User: The target is choline kinase from Campylobacterales. What kind of site does it offer a nanobody?

Advisor: The site combines helices rich in hydrophobic side chains with neighbouring loops and several charged groups. All structures and binding outcomes discussed here are computed, not measured.

User: Here is the target: MTKKQLQQHNIFENEKLLSFKLLKNQGFCNINYLLKTSKKRYLVRVFKNDSTVNISREFEFKVQKKAFKKGIAGRPQFLDNNKTFMVCEYLNGVHKYKLSKKELKNLVKTIKKLHSIKVQTKKLNLKEELKKYNHLSSKKAKKSILALNKEIKNLTAYKKQLVCSHHDLNPKNIIFNKNRIKFIDWEYTSISDCFFDLATICCEFDLTKKEERILLKTYFRKIVKKDIKKLDCYKNIYNQICKLWFISLEYNQGIKCQKN

And the starting nanobody: EVQLVESGGGLVQPGGSLTLSCAASGFSGDLLKMAWYRQAPGKKRELVAGILNGKRYIYDDSVKGRFTISRDNAKNSVYLQMNSLRAEDTAVYYCARSLGQNILFMRFVWGQGTLVTVSS

Here is the predicted structure of the unmutated complex.
């Protein structure tokens, strides 16, 4: 991907490309570039290989566009016709790992906007997603799989509240700019219970029980005992998946770091 | 570009202590999920301790009460404090880090390892 190739694209016909730089901080799914033009900055995401993750780049672009219209995402400018890269608005802001009460309320209000997005796509099936751990044979793994399956069974006691869920609301995917909050990395978005994203926030920000009540009151406008229990069930599922992930690394080789 | 560098290994007597460090570079300036694993000669790799976001910790039963994992986000580093060391703790210790993937689709990278020998 070169500056010349990008300059020829008609979305830049009224902008002069000034610089196109590889960002040093790269993920596995994308090669990220900062593109500066005479008018603004863009993030260019070149897709490495999405065969290991079931992602429709068309759906990602569509849902991010809807999220942009609600003020909670950066504008997706262009999806390559061959689905090899995407150009997005570059977002300014900071990540936060601890939240004030005001920031927590604002985050939950932003999640309500996310969950109001109307899309048609597949539903998350937690039981199906977790079958990949069934081959783990250690006593430790079997104990964790059993605990996880029990928690998933417990979900049948609760009303299903299906929404457009981000599924990746960790601190690095949440950008704070003054009072505004925007989400990035929409590639895992699908339909699931609203408590998935809520429990993710509880776990990833290490919320206290008092803060969890603030979260529930902000999201539902009231606190009911059944919602507290449902949140606890989804938090337990989240934490058990994290444990199984760590246990699974005993069996897998990752990408090794190289010494310089 | 992604690098994890372990340090702090060495020779120590039974009952002694060591602190292992894992410095991360080439990542966005956040520590998501990191863990320590060890591999003794002729044995398979095993999870020792893990740290999730925030203050959520996982320990193998064999090290509970003796080992403590901690994190310094300012230094982009994770530590393993090992106390009351035993001969069976002798192994190469590796750190691993998630690459910020979704919890259902996590991927990881390993460091090169640091040797810990517990011997009189």
């Amino acid at each position: 991907m070169t500056k010349k190739q990008l300059q020829q694209h008609n979305i830049f016909e009224n902008e002069k490309l000034l610089s196109f730089k590889l960002l040093k901080n790269q993920g596995f799914c994308n090669i990220n570039y900062l593109l500066k033009t005479s008018k603004k900055r863009y993030l260019v995401r070149v897709f490495k290989n999405d065969s290991t993750v079931n992602i429709s780049r068309e759906f990602e672009f569509k849902v991010q566009k809807k999220a942009f219209k609600k003020g909670i995402a950066g504008r997706p400018q262009f999806l390559d016709n061959n689905k090899t890269f995407m150009v997005c608005e570059y977002l300014n802001g900071v990540h936060k790992y601890k939240l004030s009460k005001k920031e927590l309320k604002n985050l939950v209000k932003t999640i309500k906007k996310l969950h109001s997005i109307k899309v048609q796509t597949k539903k998350l099936n937690l039981k199906e997603e977790l079958k990949k751990y069934n081959h783990l044979s250690s006593k430790k793994a079997k104990k964790s799989i059993l605990a996880l399956n029990k928690e998933i069974k417990n979900l049948t006691a609760y009303k299903k509240q299906l929404v457009c869920s981000h599924h990746d609301l960790n601190p690095k995917n949440i950008i704070f700019n003054k009072n505004r909050i925007k989400f990035i990395d929409w590639e895992y978005t699908s339909i699931s219970d609203c408590f998935f994203d809520l429990a993710t926030i509880c776990c990833e920000f290490d919320l206290t029980k008092k803060e969890e009540r603030i979260l529930l009151k902000t999201y539902f406008r009231k606190i009911v005992k059944k919602d507290i229990k449902k949140l606890d069930c989804y938090k337990n599922i989240y934490n058990q998946i994290c444990k199984l992930w760590f246990i699974s690394l005993e069996y897998n080789q990752g990408i090794k770091c190289q010494k310089n | 570009e992604v690098q994890l560098v372990e340090s702090g290994g060495g020779l120590v007597q039974p009952g002694g202590s060591l602190t292992l460090s894992c410095a991360a570079s080439g990542f966005s300036g956040d520590l998501l999920k990191m863990a320590w694993y060890r591999q003794a000669p002729g044995k398979k790799r095993e999870l020792v301790a893990g740290i999730l976001n925030g203050k959520r910790y996982i320990y193998d039963d064999s090290v509970k009460g003796r080992f403590t994992i901690s994190r310094d986000n300012a230094k982009n580093s994770v530590y393993l404090q090992m106390n009351s060391l035993r001969a069976e703790d002798t192994a190469v210790y590796y750190c691993a880090r998630s690459l910020g993937q979704n919890i259902l689709f996590m991927r990881f990278v390993w460091g090169q390892g640091t040797l810990v020998t517990v011997s009189s």

Numbering is sequential along each chain, with no antibody scheme. What does phenylalanine in place of Ile51, in the binder's CDR2, do?

Advisor: The variant ranks about the same. Either side chain only grazes target Phe246, so the starting design remains the current lead.

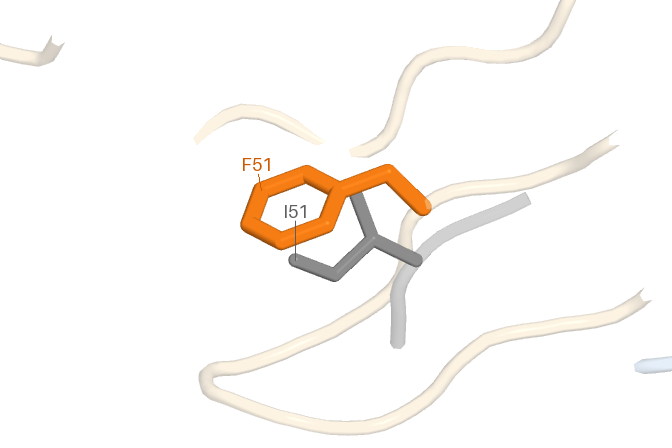
Phenylalanine (orange) in place of Ile51 (gray), with no target residue, blue in these close-ups, near enough to draw. Only one of the repeated predictions is pictured each time, with dashes for its possible hydrogen bonds; the text counts only contacts that most of the models share.

User: What about valine in place of Leu52 and lysine in place of Asn53 in CDR2, with glycine in place of Ser98 in CDR3?

Advisor: The calculation strongly disfavors them. Val52 still meets target Cys242 and Phe246. Lys53 lies against target Cys203 and Glu204 but lacks asparagine's hydrogen bond to Glu204, and Gly98 largely gives up serine's contact with target Trp245. Either loss could matter, but the replacements are not tested separately.

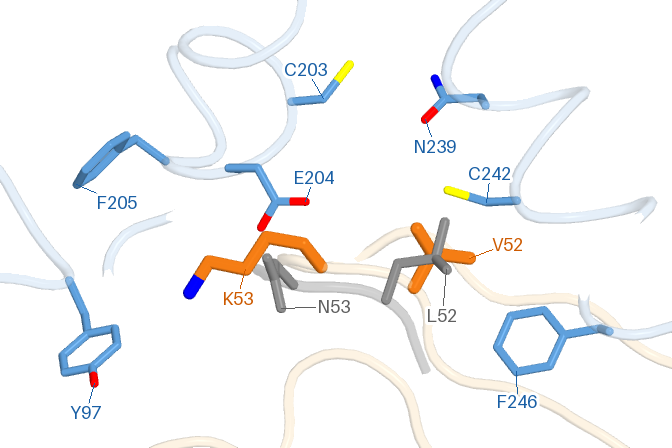
Lysine in place of Asn53 and valine in place of Leu52, with target Glu204, Cys242 and Phe246.

User: And threonine in place of Ser28 and arginine in place of Gly29 in CDR1, plus alanine in place of Gly54 in CDR2?

Advisor: This ranks lower than the current lead. Thr28 keeps the hydrogen bond to target Asn25, while Ala54 loses a glancing contact with target Asp206. Arg29 brings a positive charge against target Lys172, so repulsion is a plausible contributor.

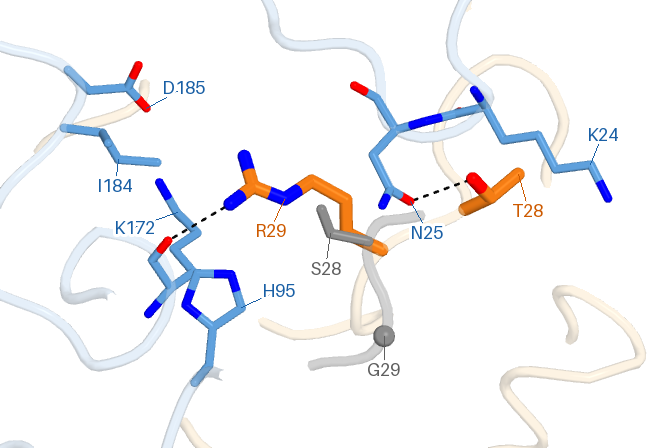
Arginine in place of Gly29 and threonine in place of Ser28, with target Asn25 and Lys172.

User: How about alanine in place of Arg56 in CDR2, with lysine in place of Asn102 and aspartate in place of Phe108 in CDR3?

Advisor: The ranking hardly moves, and the lead stays. Ala56 forfeits a salt bridge to target Asp206. Lys102 still touches target Tyr188 but loses the hydrogen bond to the target's His167 backbone. Asp108, like phenylalanine, rests on target Trp245 and Leu249. The contacts do not explain why these losses are tolerated.

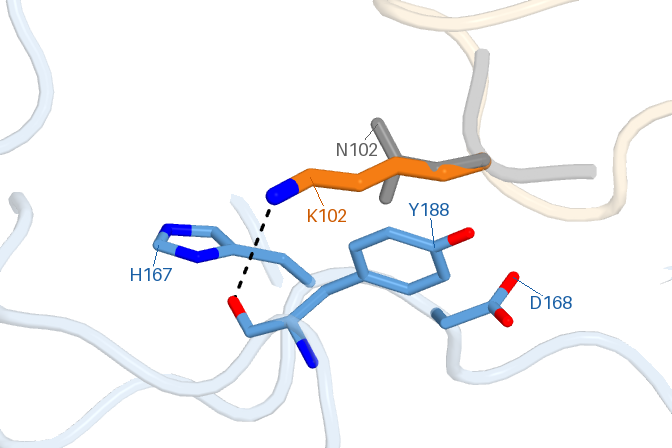
Lysine in place of Asn102, with target His167, Asp168 and Tyr188.

User: What happens with serine in place of Gly26, in CDR1?

Advisor: It ranks level with the lead and is not kept. Glycine only brushes target Lys24, and serine finds no lasting partner, suggesting a peripheral position.

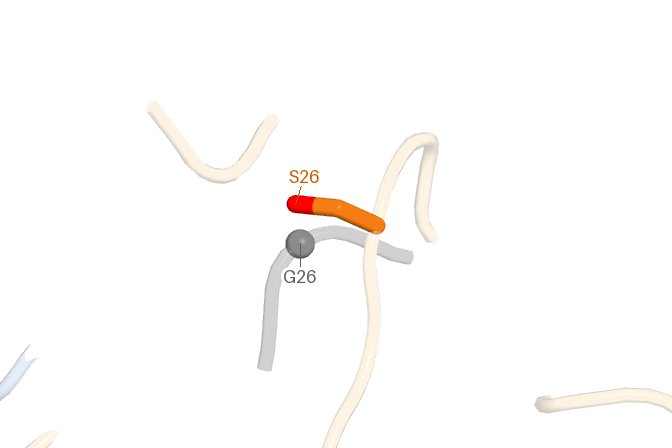
Serine in place of Gly26, with no target residue close enough to show.

User: And tyrosine in place of Ser28?

Advisor: The calculation has no clear preference, so serine stays. Tyrosine loses the hydrogen bond to target Asn25 and makes no stable contact instead, which suggests that bond contributes little.

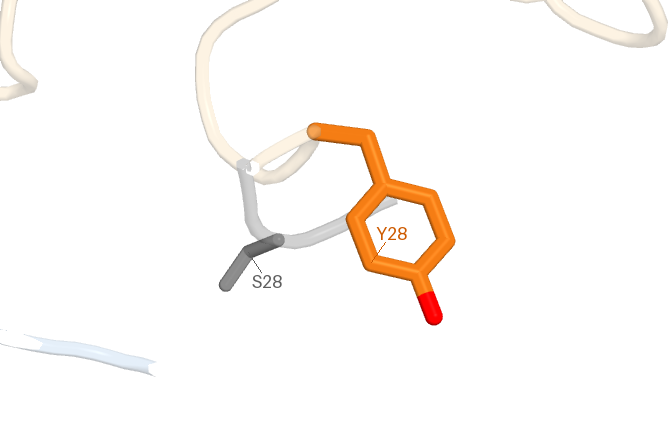
Tyrosine in place of Ser28, with the old binder overlaid on the new pose and no target residue nearby.

User: What does phenylalanine in place of Lys33 do in CDR1?

Advisor: The modelled interaction gets weaker. Lysine forms a salt bridge with target Glu204, whereas phenylalanine sits against target Cys242. That nonpolar contact apparently cannot make up for the lost charge pair.

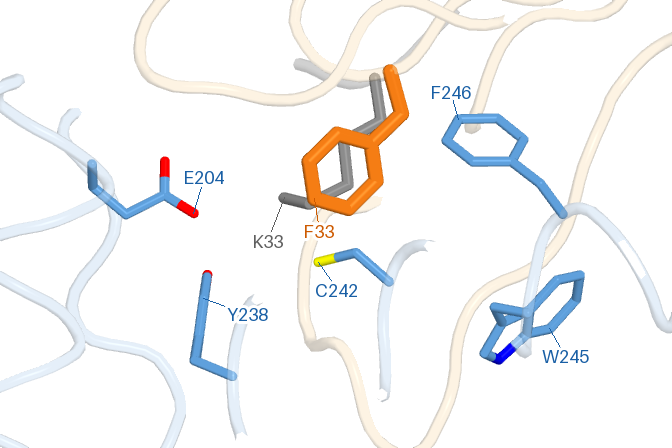
Phenylalanine in place of Lys33, with target Glu204, Tyr238 and Cys242.

User: How does tyrosine in place of Phe108 fare?

Advisor: It ranks higher and becomes the current lead. Both rings lie on target Trp245 and Leu249. Tyrosine adds a hydroxyl capable of hydrogen bonding, but this variant shows no new contact to explain the gain.

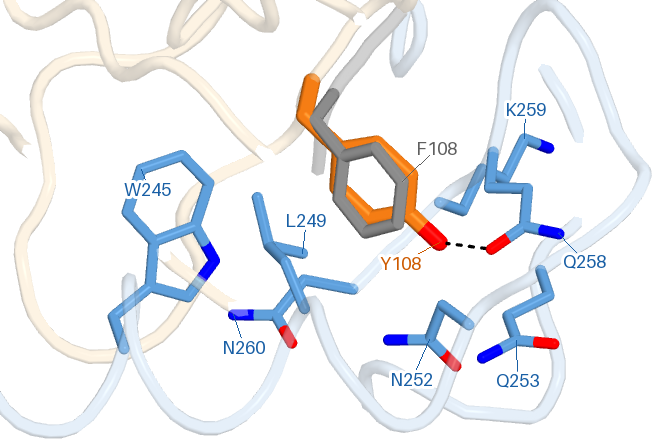
Tyrosine in place of Phe108, with target Trp245, Leu249 and Asn252.

User: And tyrosine in place of Leu52?

Advisor: The calculation favors it, so the lead now carries both tyrosines. Tyr52 retains leucine's contacts with target Cys242 and Phe246 and extends to Asn239 and Lys243. Binder Asn53 also gains a hydrogen bond to target Asn239. Fuller coverage of this helix probably helps, even though binder Arg56 comes near the like-charged target Lys235.

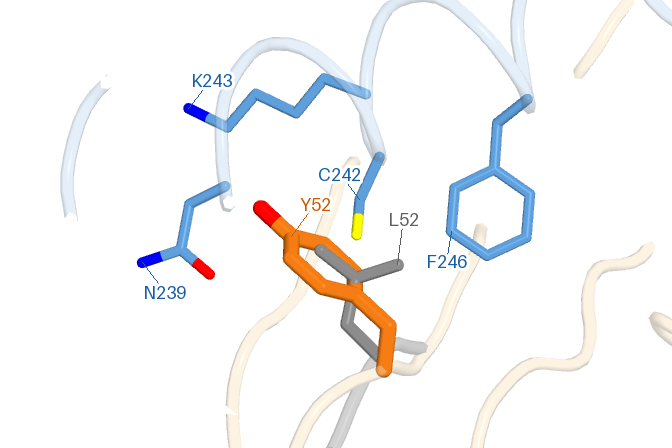
Tyrosine in place of Leu52, with target Asn239, Cys242, Lys243 and Phe246.

User: What about arginine in place of Lys33, with serine in place of Gln101 and proline in place of Arg107 in CDR3?

Advisor: The modelled interaction gets stronger, and all three join the lead. Arg33 preserves the salt bridge to target Glu204, while also hydrogen bonding to Tyr238 and touching Phe246. Where glutamine simply leans on target Asn170, Ser101 hydrogen bonds to it and to Asp168. Pro107 maintains the contact with target Phe28. The added polar bonds may explain the gain, though no single replacement can be credited.

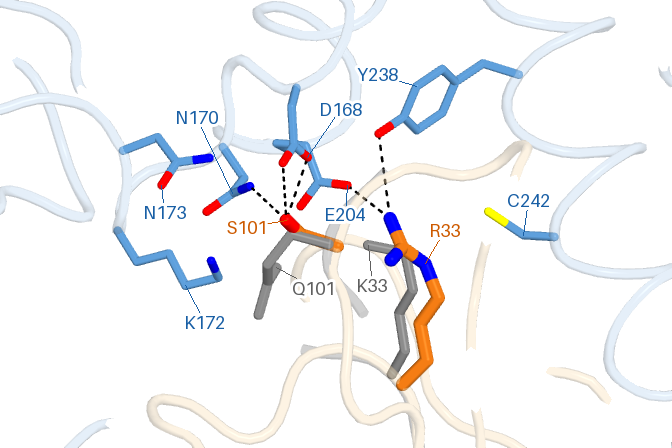
Arginine in place of Lys33 and serine in place of Gln101, with target Asp168, Asn170, Glu204 and Tyr238.

User: What comes of proline in place of Ile103, in CDR3?

Advisor: The variant ranks far lower. Isoleucine nestles among target Phe196, Tyr238 and Ile241, and proline no longer reaches Phe196. It probably fills this hydrophobic patch less well, and its ring may also constrain the loop unfavorably.

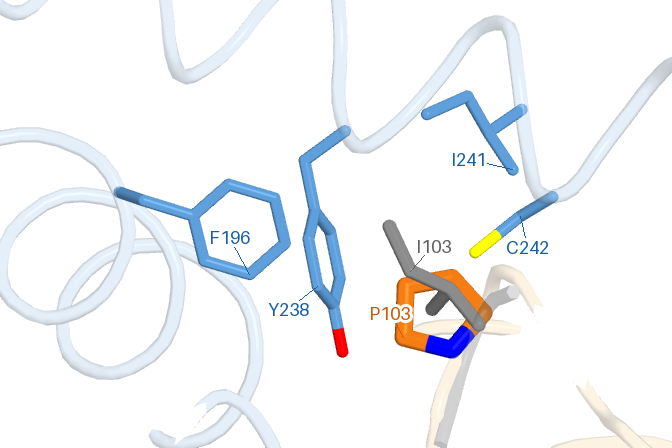
Proline in place of Ile103, with target Phe196, Tyr238 and Ile241.

User: Suppose proline in place of Ile103 comes with glycine in place of Asn53 and, in CDR3, isoleucine in place of Gly100?

Advisor: That combination is heavily disfavored. Ile100 reaches target Phe28 and Tyr188, where glycine has no regular partner, but Pro103 again misses Phe196. Gly53 loses the hydrogen bond to target Asn239, and binder Arg33 loses its bonds to target Glu204 and Tyr238. The new packing seems insufficient to compensate.

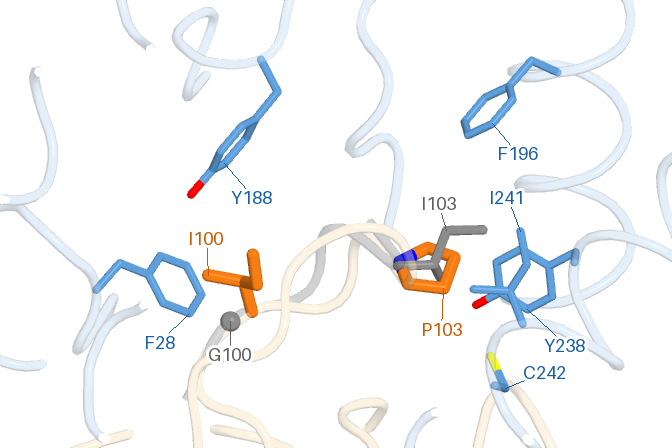
Proline in place of Ile103 and isoleucine in place of Gly100, with target Phe28, Tyr188 and Phe196.

User: How about tryptophan in place of Tyr108?

Advisor: It ranks lower. In the current lead, Tyr108 also lies along the target loop from Asn252 to Cys257, hydrogen bonding to its backbone. Tryptophan still covers target Trp245 and Leu249 but loses those bonds, perhaps because a bulkier ring without the hydroxyl fits the loop poorly.

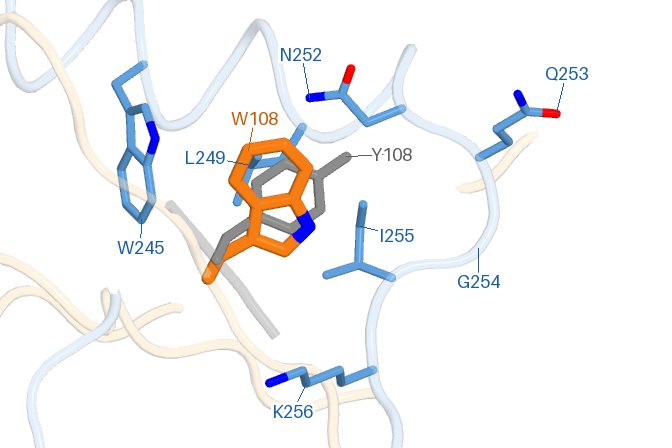
Tryptophan in place of Tyr108, with target Trp245, Leu249, Asn252 and Ile255.

User: And glutamine in place of Leu99, in CDR3?

Advisor: The modelled interaction is essentially unchanged, and leucine stays. Both residues touch target Cys257, so this spot appears to tolerate a polar side chain.

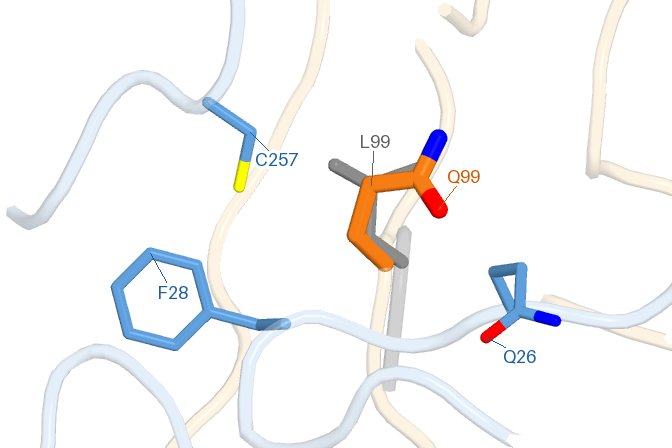
Glutamine in place of Leu99, with target Gln26, Phe28 and Cys257.

User: What does lysine in place of Leu104 do in the same loop?

Advisor: The modelled interaction gets much weaker. Leucine fits against target Leu124, Leu126 and Glu129, with a backbone hydrogen bond to Lys132. Lysine gains a salt bridge to target Glu129 and touches Tyr188, but loses the leucine contacts and that bond, and the binder's pose shifts. The charge pair seems a poor trade for hydrophobic packing.

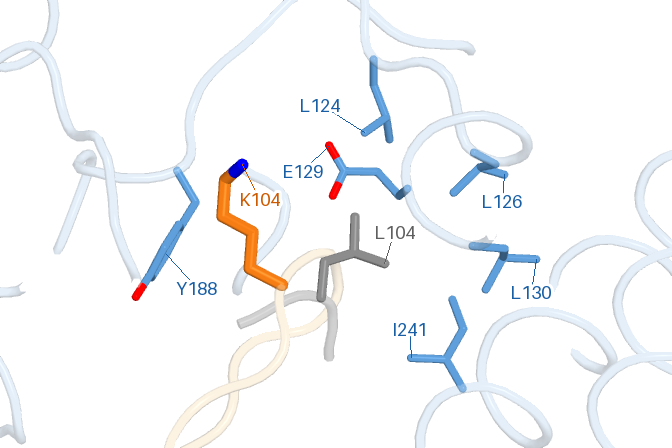
Lysine in place of Leu104, with target Leu124, Leu126, Glu129 and Tyr188.

User: Which design ranks highest overall?

Advisor: The current lead, carrying Arg33, Tyr52, Ser101, Pro107 and Tyr108. It ranks far above the start, and its interface is predicted with confidence.

Its sequence is: EVQLVESGGGLVQPGGSLTLSCAASGFSGDLLRMAWYRQAPGKKRELVAGIYNGKRYIYDDSVKGRFTISRDNAKNSVYLQMNSLRAEDTAVYYCARSLGSNILFMPYVWGQGTLVTVSS

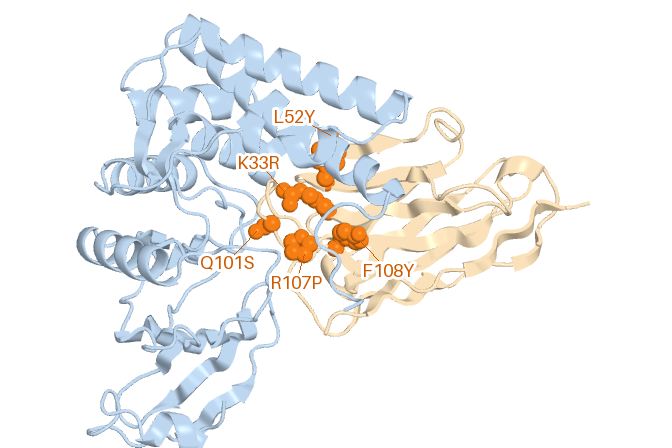
The final complex, with the target pale blue, the binder pale orange and the side chains that differ from the start as orange spheres.

User: What does this target want from a binder?

Advisor: The predictions favor aliphatic side chains at binder positions 103 and 104, facing the target's hydrophobic patches around Phe196 and Leu124. They favor tyrosine at 52 and 108, along the target helix bearing Trp245 and Phe246, and a positive residue at 33 to pair with target Glu204. Arginine there is favored as part of a set with Pro107 and the small, hydrogen-bonding Ser101. Binder positions 26, 28, 51 and 99 each tolerate the single replacement tried.

The calculation argues against proline at 103, lysine at 104, phenylalanine at 33 and tryptophan at 108. Less certainly, because the evidence comes from combined replacements, it disfavors removing the hydrogen bonds of binder Asn53 or putting a positive charge beside target Lys172.